The binder covers a largely nonpolar patch of strands and loops, flanked by arginines, on ribosomal-protein-alanine N-acetyltransferase from Actinomycetota.

The target sequence: MEIAPLKKKDLRSIVAIEKASFPEPWSEALLRSELDAGESRRYTKAVIDKNIVGYLGLMFVDDEVHVNTLAVLPDARGKGVASRLLLDGIRASLERAAIHMTLEVAVTNEGAQGLYRRFGMAPVGVRRGYYAQGEDALVMWARDLDSEIECARRDVIAESLGLTL

The starting minibinder, of 78 residues: MIDAEEEFELFYNKIKDLPVEERYEWLKDFYEGKKLLLKVVEKHPEDYSESRYRHIRKQTKRAIEYAKKALEEVEKER

All structures and binding effects here are computed estimates that experiments would have to confirm. Each step mutates the parent, meaning the best design so far. Residues named below belong to the target if numbered above 100, and otherwise to the binder.

## Step 1

Can you tell me whether L36H+L37F+D47T improves affinity? No, predicted affinity drops sharply. In the parent, Leu36 and Leu37 on helix 2 lie against Val126 and its neighbours, while Asp47, in the following loop, pairs with Arg117. The variant has no reliable pose, so polarity, bulk or lost charge could each be responsible.

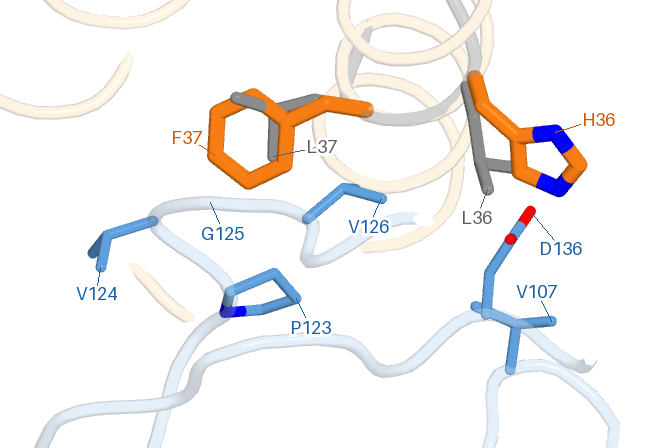
L37F and L36H overlaid on the parent's pose near Val124 and Val126, with old side chains gray, new ones orange and target residues blue. Throughout, dashed lines are the polar contacts of just the one model drawn; only those that persist from model to model count as bonds in the text.

## Step 2

Does L37I+H44R+E46Y push affinity up or down? Far down, by prediction. The parent's loop holds Arg117 through a hydrogen bond from His44 and a salt bridge from Glu46. Adding a positive charge and removing an acid may repel that arginine, though no dependable structure emerges.

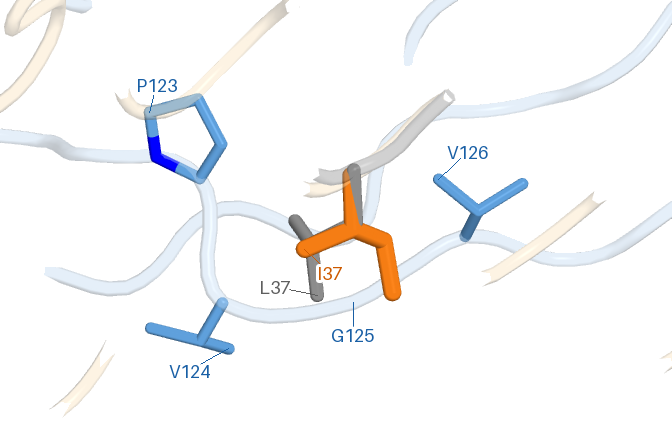
L37I overlaid on the parent's pose, beside Pro123 through Val126.

## Step 3

Does M1D+D29P+L37K retain, exceed or fall short of the parent's binding? It is predicted to fall far short. Met1 has no lasting contact, but Asp29 pairs with Arg128. The new pose is uncertain; proline may disrupt helix 2, and lysine puts charge on a nonpolar strand.

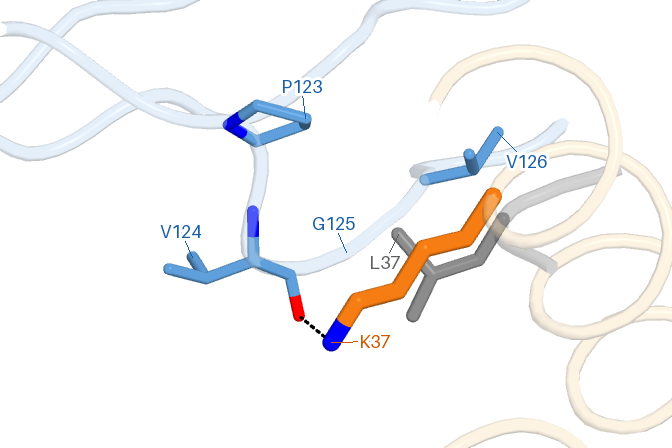
L37K beside Val124, Gly125 and Val126.

## Step 4

Would K35R+V40F+E65K improve affinity? Yes, computed affinity improves greatly, and this becomes the parent. On helix 2, Phe40 keeps valine's contacts with Pro123 and Leu138 and also reaches Val107. Elsewhere, a Glu32–Arg128 salt bridge appears and Lys43–Glu110 disappears. Positions 35 and 65 stay off the target, so fuller packing by the ring is the likeliest explanation, though it is not isolated.

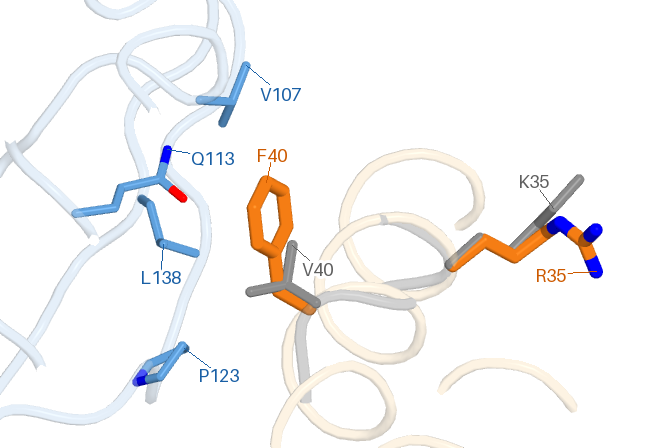
V40F and K35R, with Val107, Pro123 and Leu138.

## Step 5

Which way does E32V+L37D+F40Y move affinity? Steeply down, in the model. Valine cannot keep Glu32's salt bridge, aspartate is costly to bury where Leu37 sits, and tyrosine adds a hydroxyl to Phe40's nonpolar contact. Without a trustworthy pose, these remain possible causes.

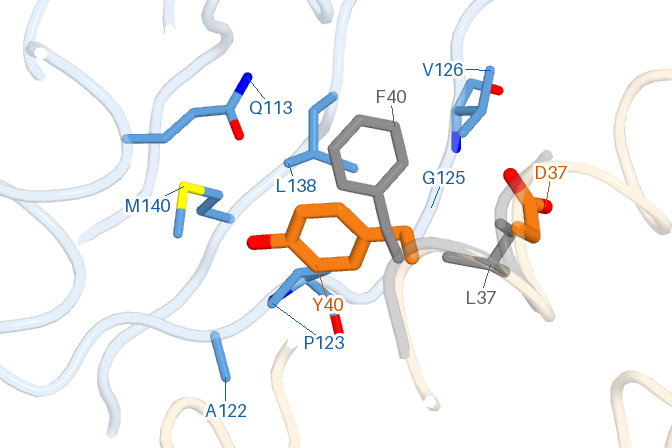
L37D and F40Y overlaid on the parent's pose, near Pro123, Val126 and Leu138.

## Step 6

Does E5K+W26K+R52E match, exceed or trail the parent? It exceeds it in predicted binding, and all three mutations carry forward. Arg52, on helix 3, grazes Arg143, so glutamate may relieve repulsion. None of the new side chains holds a steady target contact, however, leaving the cause unsettled.

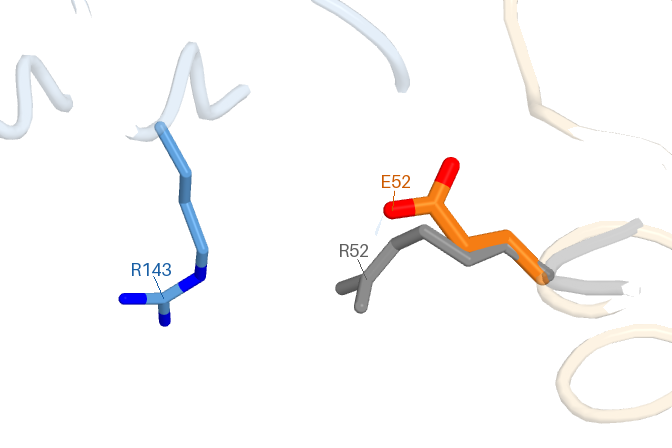
R52E with the target's Arg143.

## Step 7

Can L36H+D47W+Y48F improve affinity? No, modelled affinity drops heavily. The mutations replace the leucine against Val126, the acid paired with Arg117, and Tyr48, which hydrogen-bonds to the Pro123 backbone. Any of these could matter, and the variant cannot be placed reliably.

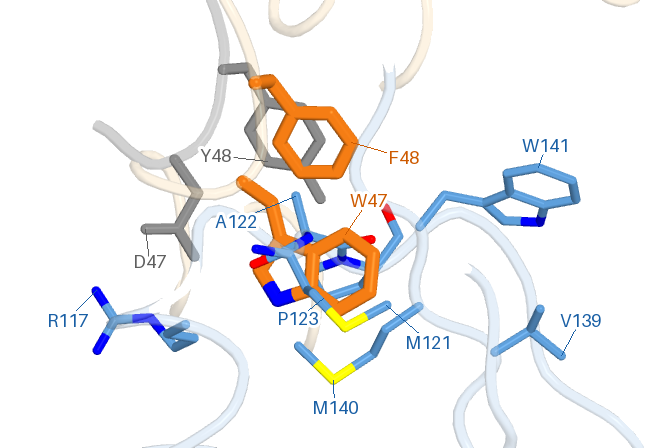
D47W and Y48F overlaid on the parent's pose, near Arg117, Ala122 and Pro123.

## Step 8

In your opinion, does K5L+L36S+D47L send affinity up or down? A long way down, as computed. Lys5 lies off the interface, but small, polar serine probably loses Leu36's packing, and leucine cannot supply Asp47's charge. No convincing pose is available to check this.

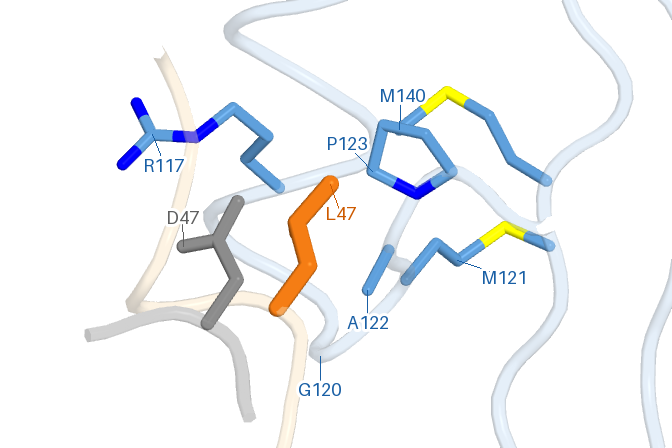
D47L overlaid on the parent's pose, near Arg117 and Ala122.

## Step 9

Will D3E+D29E+D47L retain, exceed or fall short of the parent's binding? The prediction falls far short. Position 3 stays off the target. Glu29 still touches Arg128 and Leu47 touches Arg117 and Ala122, but neither forms a salt bridge. The Glu46–Arg117 and Ile56–Val124 contacts also go. Merely touching these arginines seems a poor substitute for pairing with their charges.

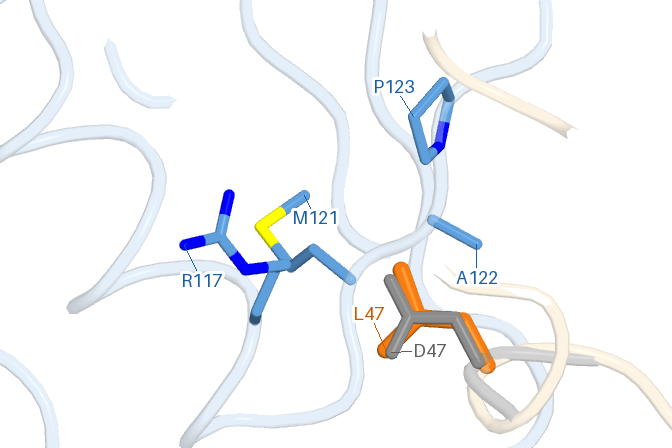
D47L beside Arg117 and Ala122.

## Step 10

Does L36A+V41L+Y48H strengthen binding? No, it is predicted to weaken greatly. Ala36 keeps Val126 but no longer reaches Asp136. His48 preserves tyrosine's contacts, and position 41 still only brushes Pro123. The shorter side chain at 36 may be costly, but the contacts hardly explain so large a drop.

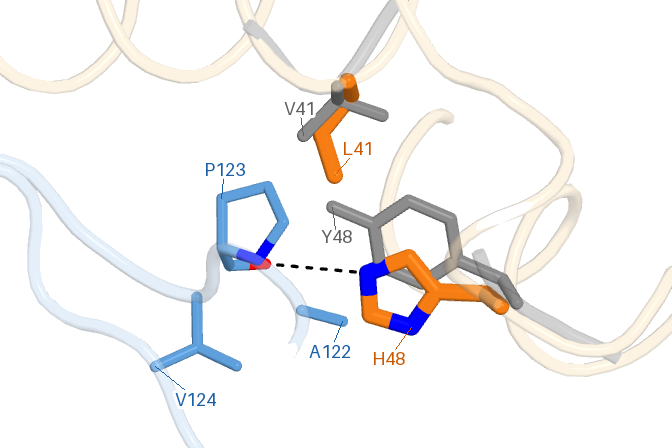
Y48H and V41L beside Ala122, Pro123 and Val124.

## Step 11

Up or down for E32Q+G33N+Y48F? Expected affinity goes far down. Gln32 gains a hydrogen bond to Arg128 and Asn33 one to the Val126 backbone, while Phe48 stays packed but loses its bond to the Pro123 backbone. Perhaps the tyrosine hydroxyl outweighs those gains, or the close approach at position 33 suits glycine.

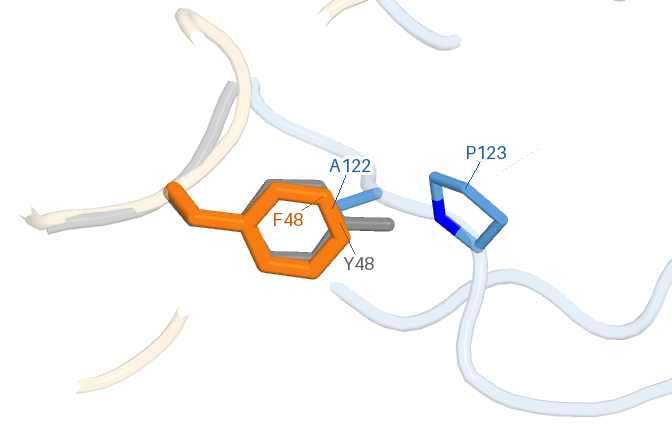
Y48F beside Ala122 and Pro123.

## Step 12

Does L37K+F40L+H44Y equal, beat or trail the parent? It trails badly in predicted binding. Leu37 covers Pro123 through Gly125, Phe40 reaches Val107, and His44 bonds to Arg117. Buried charge, a smaller side chain and an altered hydrogen-bonding group may all contribute, but the pose is unresolved.

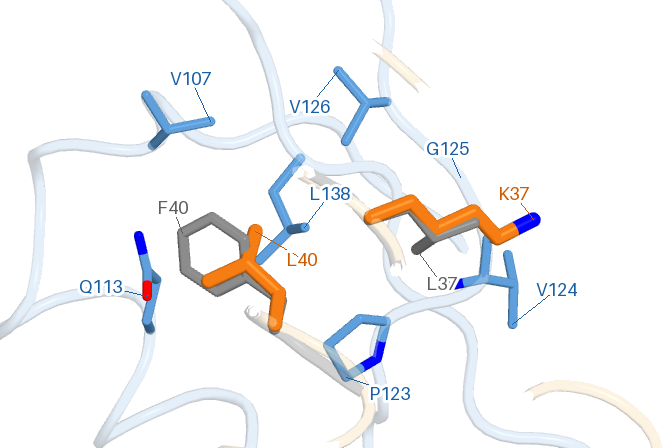
L37K and F40L overlaid on the parent's pose, near Val107, Pro123 and Val124.

## Step 13

Could you say whether F40V+E52R+V74A improves affinity? No, computed affinity drops. Val40 keeps Pro123 and Leu138 but loses Val107, Arg52 brings positive charge back near Arg143, and position 74 remains off the interface. This supports our reading of steps 4 and 6 without separating the effects.

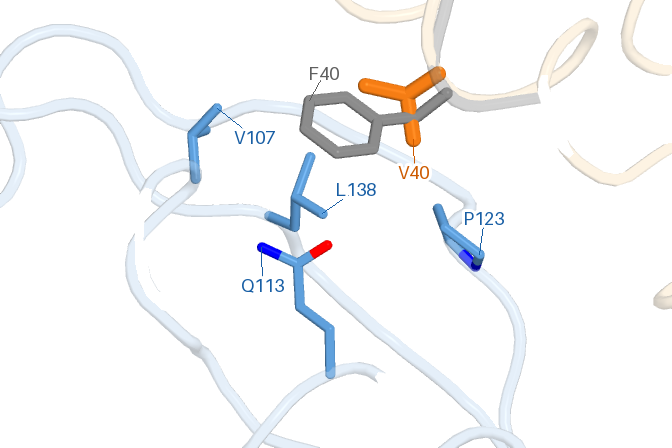
F40V with Val107, Pro123 and Leu138.

## Step 14

Where does L36F+F40W+I56V take affinity? Sharply down, the model says. Phe36 trades Val126 and Asp136 for Val107 and Leu138, while Trp40 leaves Val107 and extends to Gln113 and Arg117. Val56 still meets Val124. The two enlarged side chains may crowd each other on this patch.

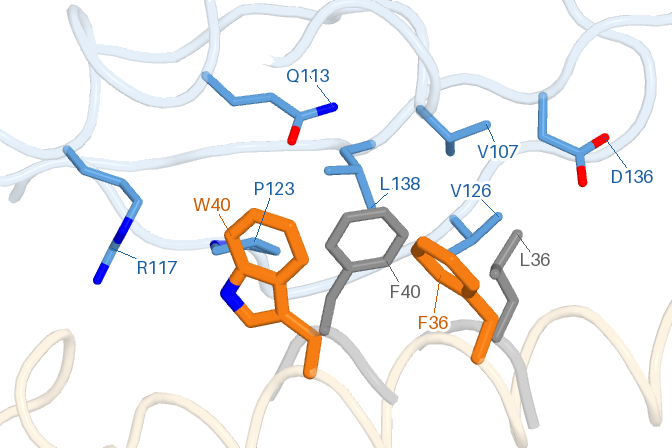
F40W and L36F among Val107, Gln113, Arg117 and Leu138.

## Step 15

Does E46D+Y48S+I56K retain, exceed or fall short of the parent's binding? It is expected to fall far short. Asp46 loses the salt bridge to Arg117 and Ser48 loses Ala122 and Pro123, plausibly because both are too short. On helix 3, Lys56 gives up Val124 and only skims Ala122.

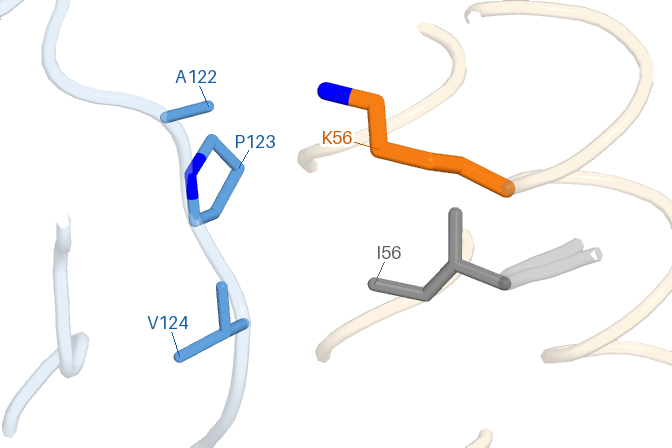
I56K beside Ala122, Pro123 and Val124.

## Step 16

Is affinity improved by H44Y+Y48V+I56M? No, the predicted loss is large. Tyr44 rests on Arg117 without histidine's hydrogen bond, and Glu46's salt bridge disappears. Val48 loses hold of the target, and Met56 leaves Val124. The grip on both arginine and strand appears to loosen.

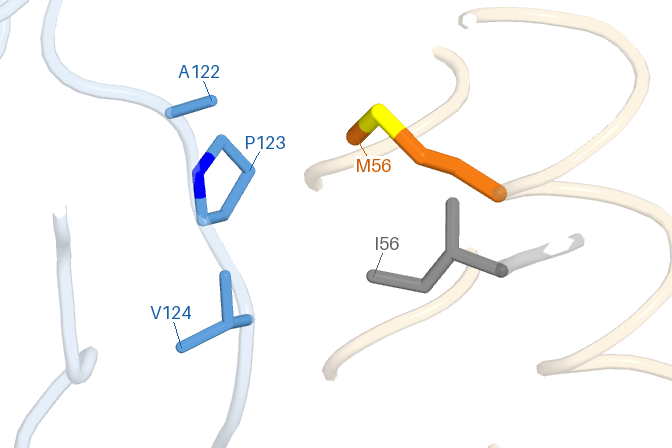
I56M beside Ala122, Pro123 and Val124.

## Step 17

Would you expect G33E+E46I+D47R to raise or lower affinity? It lowers modelled affinity greatly. Both acids that paired with Arg117 are gone, and the binder shifts: Arg47 pairs with Glu110 and Glu33 with Arg127, while Asp29 loses Arg128. The new salt bridges apparently cannot make up for the original arrangement.

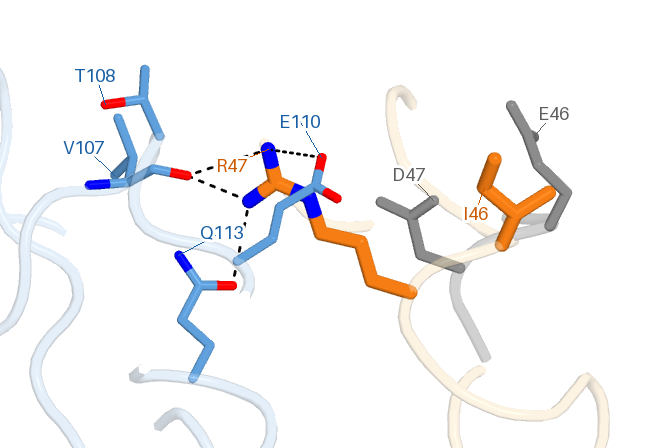
D47R and E46I near Val107, Glu110 and Gln113, with the parent overlaid on the new pose.

## Step 18

Does D29M+L36G+F40M match, surpass or fall short of the parent? Its computed binding falls far short. Methionine offers neither Asp29's charge for Arg128 nor Phe40's ring, and glycine removes Leu36's side chain and may destabilize helix 2. With no credible pose, these are inferences.

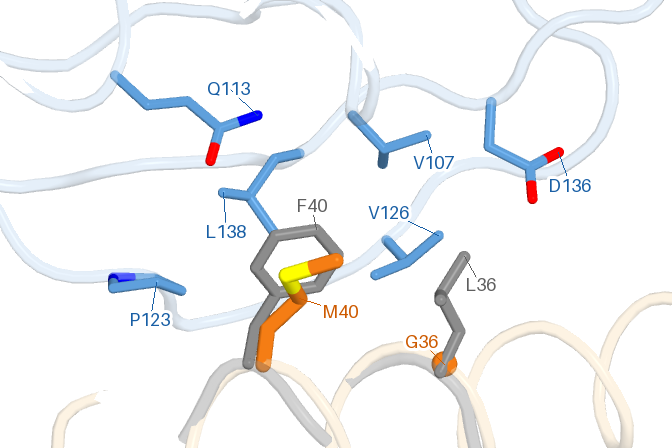
F40M and L36G with Val107, Val126 and Leu138.

## The resulting design

The best design comes from step 6 and carries E5K+W26K+K35R+V40F+R52E+E65K. It is predicted to bind far better than the start, with a confidently modelled interface.

Its sequence: MIDAKEEFELFYNKIKDLPVEERYEKLKDFYEGKRLLLKFVEKHPEDYSESEYRHIRKQTKRAIKYAKKALEEVEKER

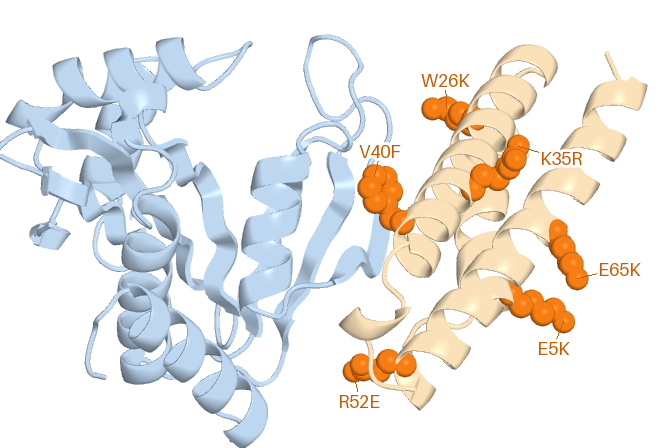
The whole final complex, with the target pale blue, the binder pale orange and side chains that differ from the start as orange spheres.

So what does this target want? The predictions favor a nonpolar face on helix 2: Leu36 against Val126, Leu37 along Pro123 to Gly125, and Phe40 spanning Val107, Pro123 and Leu138. Ile56 extends that packing to Val124, while Tyr48 both covers Ala122 and hydrogen-bonds to the Pro123 backbone.

Around this core they favor partners for the arginines: Asp29 for Arg128, and His44, Glu46 and Asp47 for Arg117, with no positive charge at position 52 near Arg143.

They disfavor designs that put polar or tiny residues in the core, enlarge positions 36 and 40 together, or strip the loop of its acids and hydrogen bonds, even when new contacts appear elsewhere. Because every step combines mutations, each preference for a single position remains an inference.